Engineer: The binder covers a patch of helix and loop on an ABM domain-containing protein from Cytophagia, where aromatic side chains lie beside acidic ones.

The target sequence is: MTFRLNSNIPDDDFSLVNKEVGAFLQKQAGFVSRELGKVNDSTWIDVLRWQSRKHFEEAYAKSADDETVKRMSDMINFDTVLPLSFNVHPISFQ

The starting antibody Fv is: VH: QVQLTESGPGLVAPSQSLSITCTVSGFSLTDYRVHWVRQPPGKGLEWLVVILEDGNTYYNSALKSRLSISKDNSKSQVFLKMNSLQTDDTAMYYCARGKTMAYWGQGTTLTVSS VL: DIELTQSPATLSVTPGDSVSLSCRASQSNFLGFHWYQQKSHESPRLLIKYVVIRESGIPSRFSGSGSGTDFTLSINSVETEDFGMYFCQQVLDDVATFGGGTKLEIK

In silico complex, binder last:
Amino acid sequence: MTFRLNSNIPDDDFSLVNKEVGAFLQKQAGFVSRELGKVNDSTWIDVLRWQSRKHFEEAYAKSADDETVKRMSDMINFDTVLPLSFNVHPISFQ
Amino acid sequence: QVQLTESGPGLVAPSQSLSITCTVSGFSLTDYRVHWVRQPPGKGLEWLVVILEDGNTYYNSALKSRLSISKDNSKSQVFLKMNSLQTDDTAMYYCARGKTMAYWGQGTTLTVSS
Amino acid sequence: DIELTQSPATLSVTPGDSVSLSCRASQSNFLGFHWYQQKSHESPRLLIKYVVIRESGIPSRFSGSGSGTDFTLSINSVETEDFGMYFCQQVLDDVATFGGGTKLEIK
Repeated sequence: MTFRLNSNIPDDDFSLVNKEVGAFLQKQAGFVSRELGKVNDSTWIDVLRWQSRKHFEEAYAKSADDETVKRMSDMINFDTVLPLSFNVHPISFQ
Repeated sequence: QVQLTESGPGLVAPSQSLSITCTVSGFSLTDYRVHWVRQPPGKGLEWLVVILEDGNTYYNSALKSRLSISKDNSKSQVFLKMNSLQTDDTAMYYCARGKTMAYWGQGTTLTVSS
Repeated sequence: DIELTQSPATLSVTPGDSVSLSCRASQSNFLGFHWYQQKSHESPRLLIKYVVIRESGIPSRFSGSGSGTDFTLSINSVETEDFGMYFCQQVLDDVATFGGGTKLEIK
């Protein structure tokens, strides 16, 4: 997915919180990889790979109670997220 | 401050057309999409239509033949038109902002009656 | 066409009870799923977005969950201010649909 941050959120603050989110993801069954970066001055891209859609859905449910994931989510402007319908399991092969 | 305010005629006769306006402040219509949602008295919410930031539109398929939406970005206004009104179109009409509809207007009542 | 079935239609509880509201979708679109509250004579209020994410300012007693086509709004220890209508919503390809609603009322 692609997105922009809320106003006045520094890139370094978002990067720092996502380092902690990485620790949450590493503990989740079926997590394969994450690629998080910027495509321009204001737009981020986040690509996650999971072994199955079910693994993703289970991890996503647990993320609701994770304080680090909550802090990260609070920085995102959800009106800018693309695609809106979210392919729940975007799969990319190297 | 993000605000949305609906305005409309209040009372309209059957077979006539509705025209209602959503006036927005605190944001640009080029940055956020706007939806129309209605609620008949004592009933649930019915999504009608959205106009996207770029001007693309998507409609409730059951009502598509009677609805149109447009906007004027420079006036901060979104317009809903509904043709061939019937008494069951009586409802509160809301506009709402965003992909997740986090901001709503107070609504405007439309009564379709002889 | 998206169809959403909310259950129960009415839920009568005493303040302090914990409750769950159910919404079943006719089509799978896991992350396009949201919950709204509407109190008497008020506009709807976004509670939960994308299945699990609380909107800013929403109390932690509200939580969302779901998988596949089955979604749940949970309220832990209902307060008197929580009584009203609750609507689920699914969005697919920029087209939205609301569920029929669940009324949460005092017993």

How do they meet?

Analyst: Every structure and outcome here is a model's prediction rather than a measurement. Numbering is sequential along each chain, and binder residues carry VH or VL. VL CDR1 rests on target F56, E57 and Y60, and VL CDR2 on Y60, A64 and F78. VH R97 forms a salt bridge with target D79, while VH K99 hydrogen-bonds to D79 and V81.

Engineer: What is the expected outcome of VL G32T/Y50F/V91I/L92D?

Analyst: Likely improved binding, so this becomes the parent sequence. VL T32 reaches target P83, which glycine did not. VL F50 keeps the backbone hydrogen bond to Y60 and the packing on F78, and adds V81. VH T100 also meets F78, while VL 91 and 92 make no lasting contact. Better nonpolar coverage may explain the gain, though no mutation is isolated.

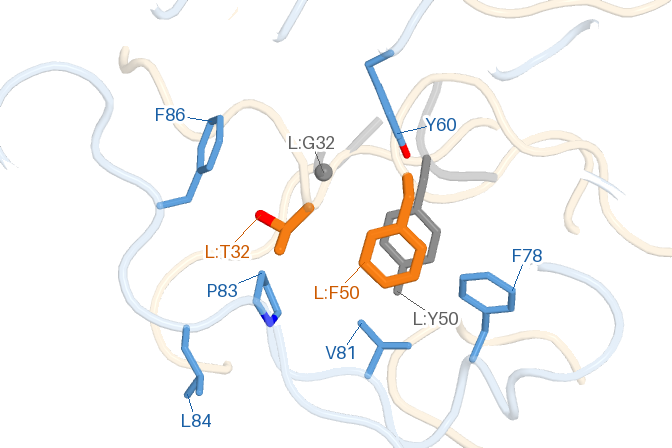
VL Y50F and G32T near target Y60, F78, V81 and P83, with old side chains gray, new ones orange and target residues blue. Dashes in these pictures mark polar contacts in a single prediction; the text goes by what most predictions agree on, which may be fewer bonds.

Engineer: Is VH R97N with VL T32L favourable?

Analyst: It is predicted to be neutral, so the parent sequence stays. VL L32 touches target P83 as threonine does. VH N97 gives up the D79 salt bridge and VH T100 leaves F78, but VH K99 gains a backbone hydrogen bond to D79, which may compensate.

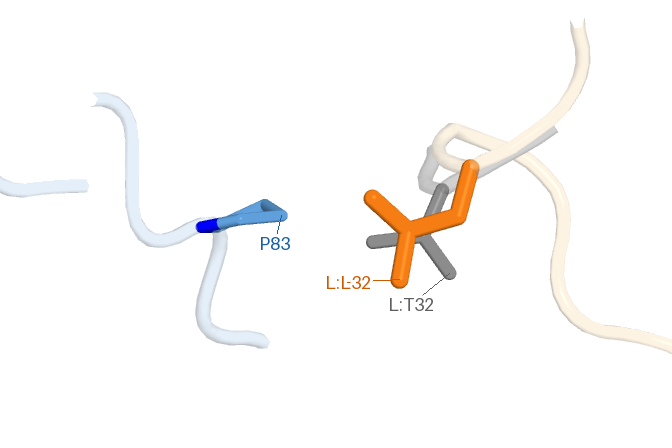
VL T32L beside target P83.

Engineer: Would VL K49M/V51F be a gain or a loss?

Analyst: A predicted loss. In the framework, VL M49 lies against target F78 as lysine does, and VL F51 turns a glancing touch on Y60 into packing. These contacts don't explain the decline, though the lost charge or added bulk could matter.

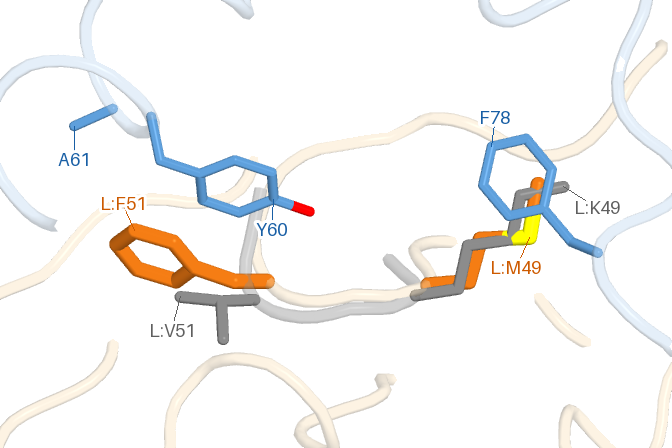
VL K49M and V51F near target Y60, A61 and F78.

Engineer: How does VH Y32D with VL F30K rank against the parent sequence?

Analyst: The parent sequence is predicted to bind far more strongly. Its VH Y32 hydrogen-bonds to target N77 and leans on D79, while VL F30 covers F56, E57 and Y60. The mutant cannot be placed reliably. An acid near D79 and a charge among aromatic rings are both plausible liabilities.

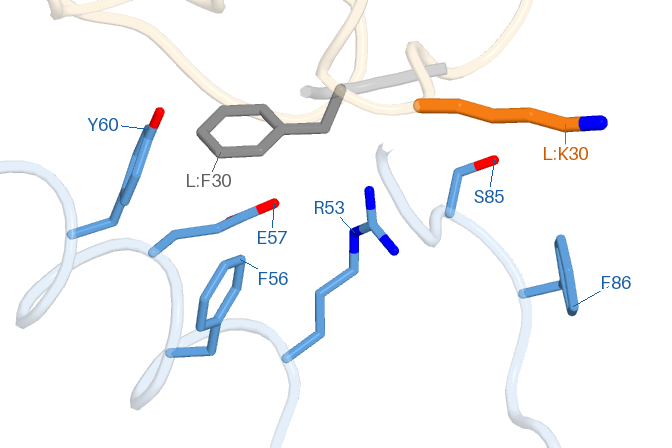
VL F30K near target F56, E57 and Y60.

Engineer: Is the interaction likely to be reinforced by VH R97V/A102G with VL V51L?

Analyst: No, likely undermined. VH V97 loses the salt bridge to target D79, VH 102 stays out of contact, and VL L51 only grazes Y60, like valine. As in the R97N mutant, VH K99 gains its backbone bond and VH T100 leaves F78. Here VL T32 also loses P83, which may contribute to the difference.

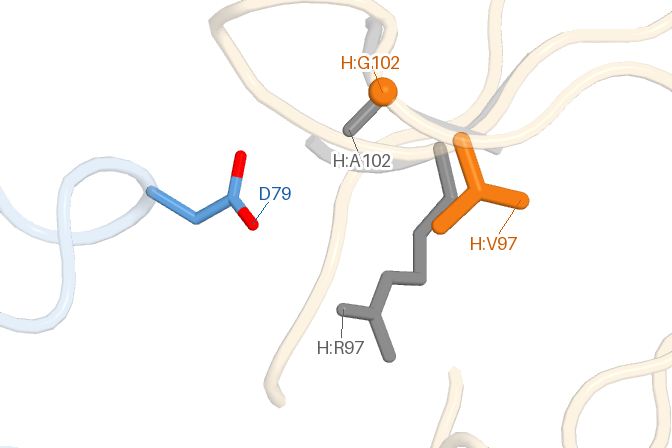
VH R97V and A102G, shown with target D79.

Engineer: What should we expect from VH G98N with VL F30L?

Analyst: Binding is likely much impaired, and no dependable binding arrangement emerges. VH G98 just brushes target D79, so a side chain there might crowd it or distort CDR3. Leucine at VL 30 stays hydrophobic but lacks the flat ring that covers F56 and Y60. Either could be responsible.

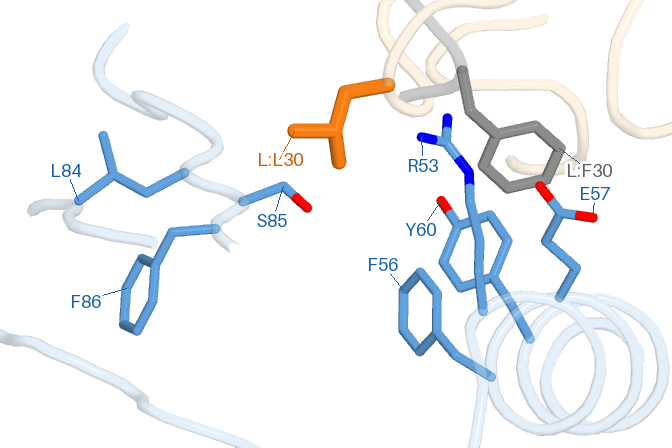
VL F30L near target F56, E57 and Y60.

Engineer: Is VL T32S/K49R a favourable change?

Analyst: No, it is modelled as unfavourable. VL R49 keeps target F78 and adds a salt bridge to D79. However, VL S32, lacking threonine's methyl, scarcely reaches P83, VH K99 loses its bond to the V81 backbone, and VH T100 leaves F78. The new ion pair apparently cannot repay those losses.

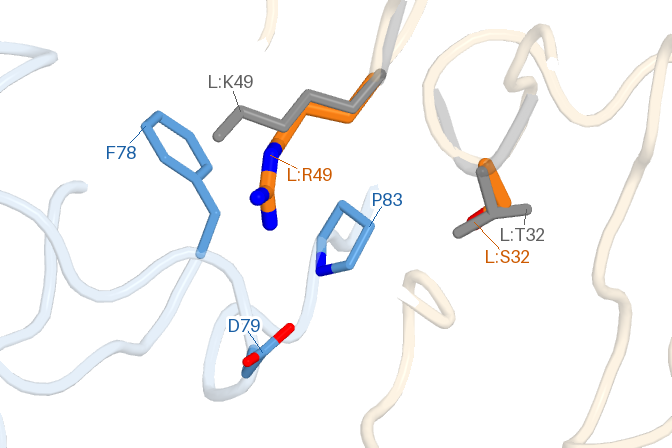
VL K49R and T32S near target F78, D79 and P83.

Engineer: Is VH Y32I/T100L with VL T32F/K49W a gain or a loss?

Analyst: A large predicted loss, with the binding mode left uncertain. The mutations remove the hydroxyls of VH Y32 and T100, which hydrogen-bond to target N77 and D79. They also put large rings where VL T32 meets P83 and VL K49 meets F78, so crowding is possible.

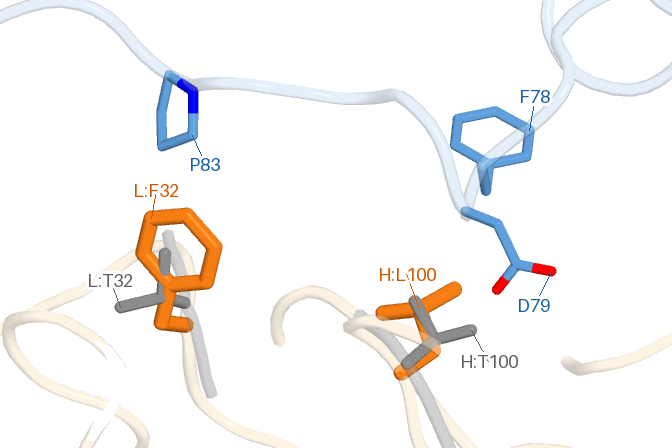
VH T100L and VL T32F near target F78, D79 and P83.

Engineer: Which binds more strongly, the parent sequence or VH G98Y/K99M with VL F50W?

Analyst: The parent sequence, by prediction. In it, VH G98 skims target D79, VH K99 lies along D79 and bonds to the V81 backbone, and VL F50 sits among Y60, F78 and V81. Methionine lacks lysine's amine, and the other mutations add bulk, but the mutant's placement is too uncertain to show which matters.

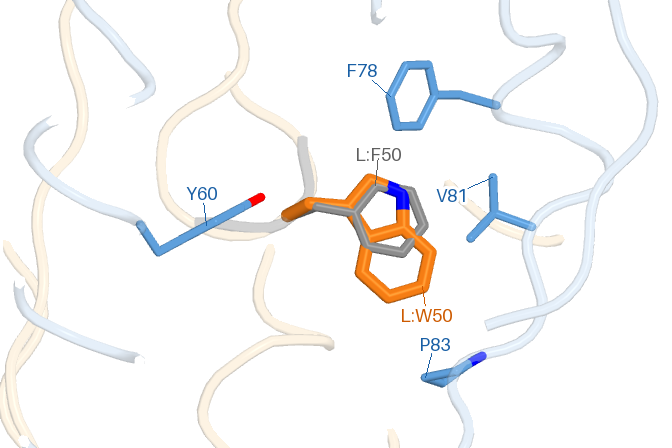
VL F50W near target Y60, F78, V81 and P83.

Engineer: Does VH Y32F/R97D with VL F50W reinforce the interaction?

Analyst: It likely weakens it. VL W50 keeps phenylalanine's contacts and extends to target P83, but VL T32 loses P83. VH F32 drops the N77 hydrogen bond, VH D97 replaces the salt bridge with a charge that may repel D79, and VH T100 releases both F78 and D79.

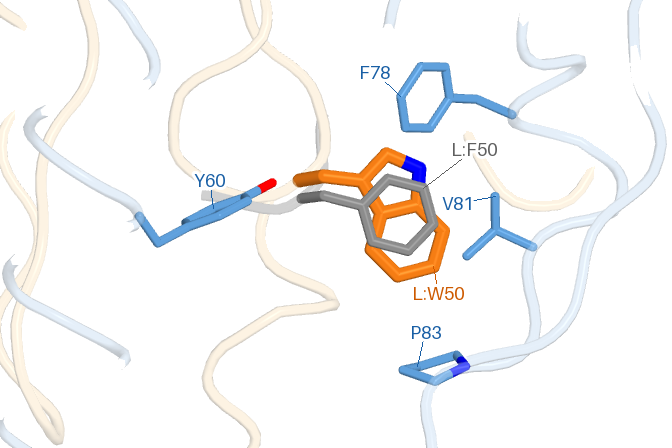
VL F50W with target Y60, F78, V81 and P83.

Engineer: What is the expected outcome of VL T32D/K49R/F50W?

Analyst: Likely impaired binding. VL W50 again reaches target P83 and VL R49 again pairs with D79, while VL D32 hardly touches P83. VH T100 loses F78 and D79, and VH K99 loses its V81 bond. That bond disappears in both K49R mutants, suggesting that arginine disturbs VH CDR3, although both also alter VL 32.

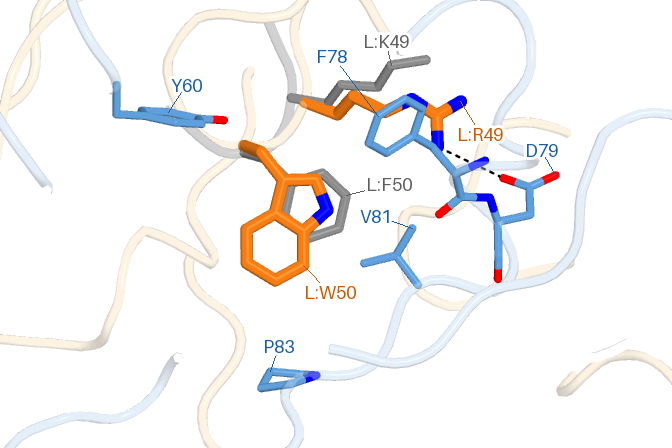
VL F50W and K49R near target Y60, F78, D79, V81 and P83.

Engineer: Is VH D31S/Y32S with VL F33Q favourable?

Analyst: Yes, the prediction is strongly favourable, and this becomes the parent sequence. None of the new side chains holds a steady contact. VH 31 loses a faint touch on target R4, VH 32 gives up N77 and its packing on D79, and VH T100 leaves F78. Meanwhile VL F30 shifts from E57 and Y60 to P83 and L84, and VH K99 gains a backbone bond to D79. I infer that the benefit is indirect, from the binder settling differently.

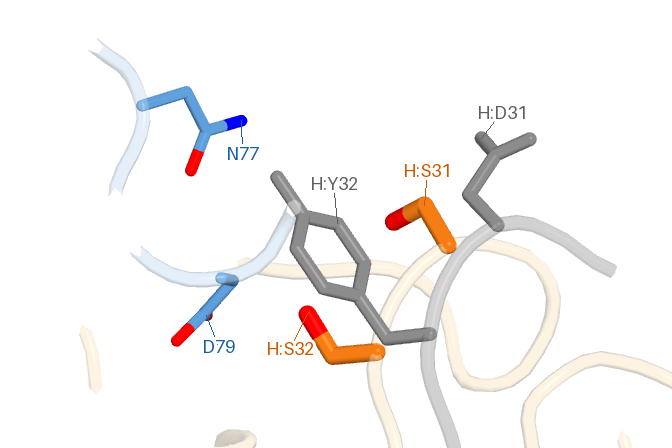
VH Y32S and D31S near target N77 and D79.

Engineer: Would VH R33G/Y58G with VL F50Y/A96S gain or lose?

Analyst: It is expected to lose. VL Y50 matches phenylalanine's contacts with target Y60, F78, V81 and P83, and the other positions have no steady contact before or after. The interface offers no explanation, though the glycines might loosen the VH loops.

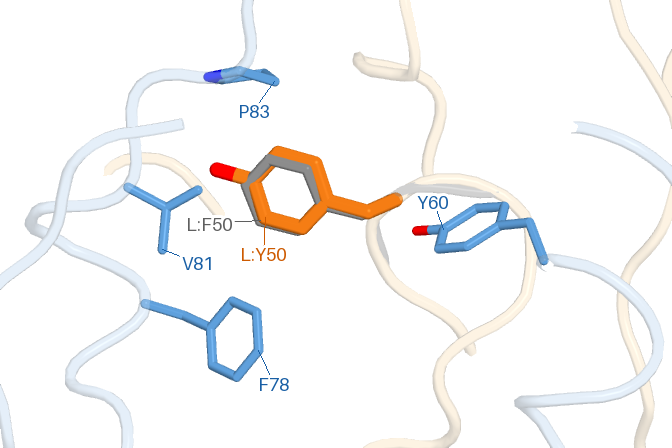
VL F50Y near target Y60, F78, V81 and P83.

Engineer: Rank VH K99V with VL L31F/F50Y/V52W against the parent sequence.

Analyst: The mutant appears far weaker in the model. VL W52 spreads beyond target Y60 and A64 to S63, V69 and K70 and bonds to the Y60 backbone. VL S28 gains E57, VL V51 packs against Y60, and VL F31 keeps leucine's partners. But VH V99 loses the bonds to D79 and V81, VL Y50 leaves V81 and P83, VL R54 releases A64 and D65, and VL S67 loses its E57 bond. The added contacts seem a poor trade for these.

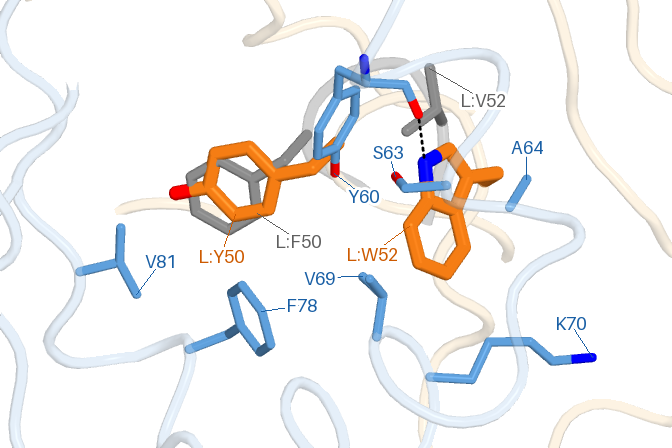
VL V52W and F50Y near target Y60, S63, A64, V69, K70, F78 and V81.

Engineer: Is VL N29S/V51L likely to reinforce the interaction?

Analyst: Yes, likely reinforced, and it becomes the parent sequence. VL L51 packs against target Y60, which valine only grazes. VL 29 remains out of contact, and VL S67 loses some packing on E57. Leucine's reach may help, but it only grazes Y60 in the earlier, weaker V51L mutant, so context seems to matter.

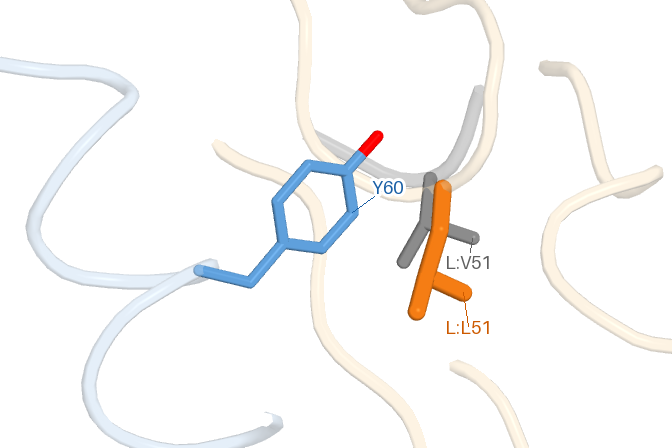
VL V51L beside target Y60.

Engineer: What do you expect of VL F30G/L51T/I53M?

Analyst: Binding is likely severely impaired. VL G30 abandons target F56, P83, L84 and S85, and VL T51 leaves Y60, while VL M53 keeps isoleucine's contact with F78. VL L31 also loses P83, and VL F50 loses V81 and P83. Stripping so much hydrophobic packing is the probable cause.

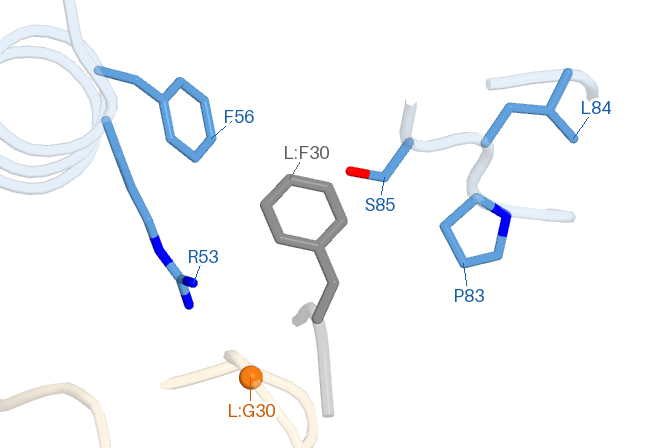
VL F30G near target F56, P83, L84 and S85.

Engineer: Is VH S32Y/E53I with VL S29G/F50Y favourable?

Analyst: No, it is computed to be unfavourable. VH Y32 packs against target D79, which serine only brushes, and VL Y50 keeps its contacts and adds a hydrogen bond to the F78 backbone. VH 53 and VL 29 stay clear of the target. The contacts don't account for the drop, but both tyrosines reverse mutations from improved designs.

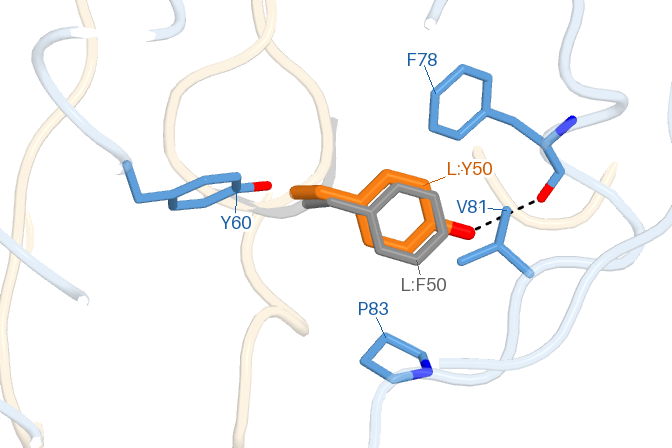
VL F50Y among target Y60, F78, V81 and P83.

Engineer: Is VL F30L/L31Y/V52S a gain or a loss?

Analyst: A large predicted loss. VL L30 keeps target P83, L84 and S85 but misses F56. VL Y31 keeps F56 and Y60 but loses P83, and VL S52 scarcely reaches Y60 and A64, which valine covers. VL F50 also loses P83, and VL S67 its E57 bond. Packing seems to loosen across both loops.

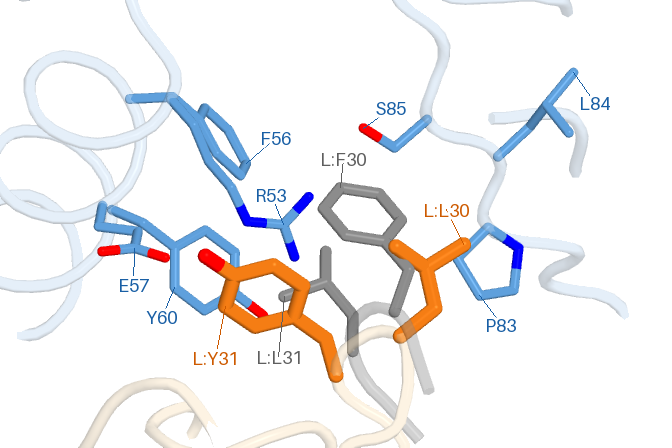
VL F30L and L31Y near target F56, Y60, P83, L84 and S85.

Engineer: Which design comes out best overall?

Analyst: The one carrying VH D31S/Y32S and VL N29S/G32T/F33Q/Y50F/V51L/V91I/L92D. It is predicted to bind far better than the start, with a confidently modelled interface.

Its sequence is: VH: QVQLTESGPGLVAPSQSLSITCTVSGFSLTSSRVHWVRQPPGKGLEWLVVILEDGNTYYNSALKSRLSISKDNSKSQVFLKMNSLQTDDTAMYYCARGKTMAYWGQGTTLTVSS VL: DIELTQSPATLSVTPGDSVSLSCRASQSSFLTQHWYQQKSHESPRLLIKFLVIRESGIPSRFSGSGSGTDFTLSINSVETEDFGMYFCQQIDDDVATFGGGTKLEIK

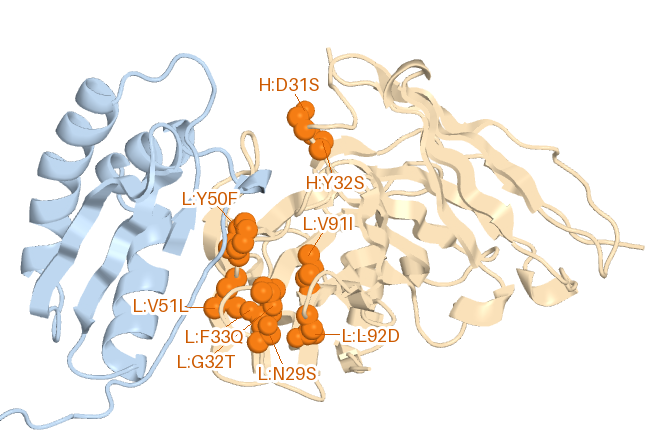
The final complex, with the target pale blue, the binder pale orange and side chains that differ from the start as orange spheres.

Engineer: What does this target want from a binder?

Analyst: The predictions favour a fitted hydrophobic VL surface over target F56, Y60, F78, V81 and P83. That means phenylalanine at VL 30 and 50, and aliphatic side chains at VL 31, 51, 52 and 53, with VL K49 alongside F78.

They also favour polar partners around it: VH K99 for target D79 and the V81 backbone, VL R54 for D65, and VL S67 for E57. VH R97 pairs with D79, though one mutant loses it without predicted cost. Small residues are favoured at VH 31 and 32, as part of a combined change.

The predictions discourage replacing VL F30, VL K49, VH G98 or VH K99, putting acids near target D79, and using tryptophan or tyrosine at VL 50. Those mutations always come with others, so individual blame is uncertain. Extra contacts often fail to improve predicted binding when existing ones are lost in exchange.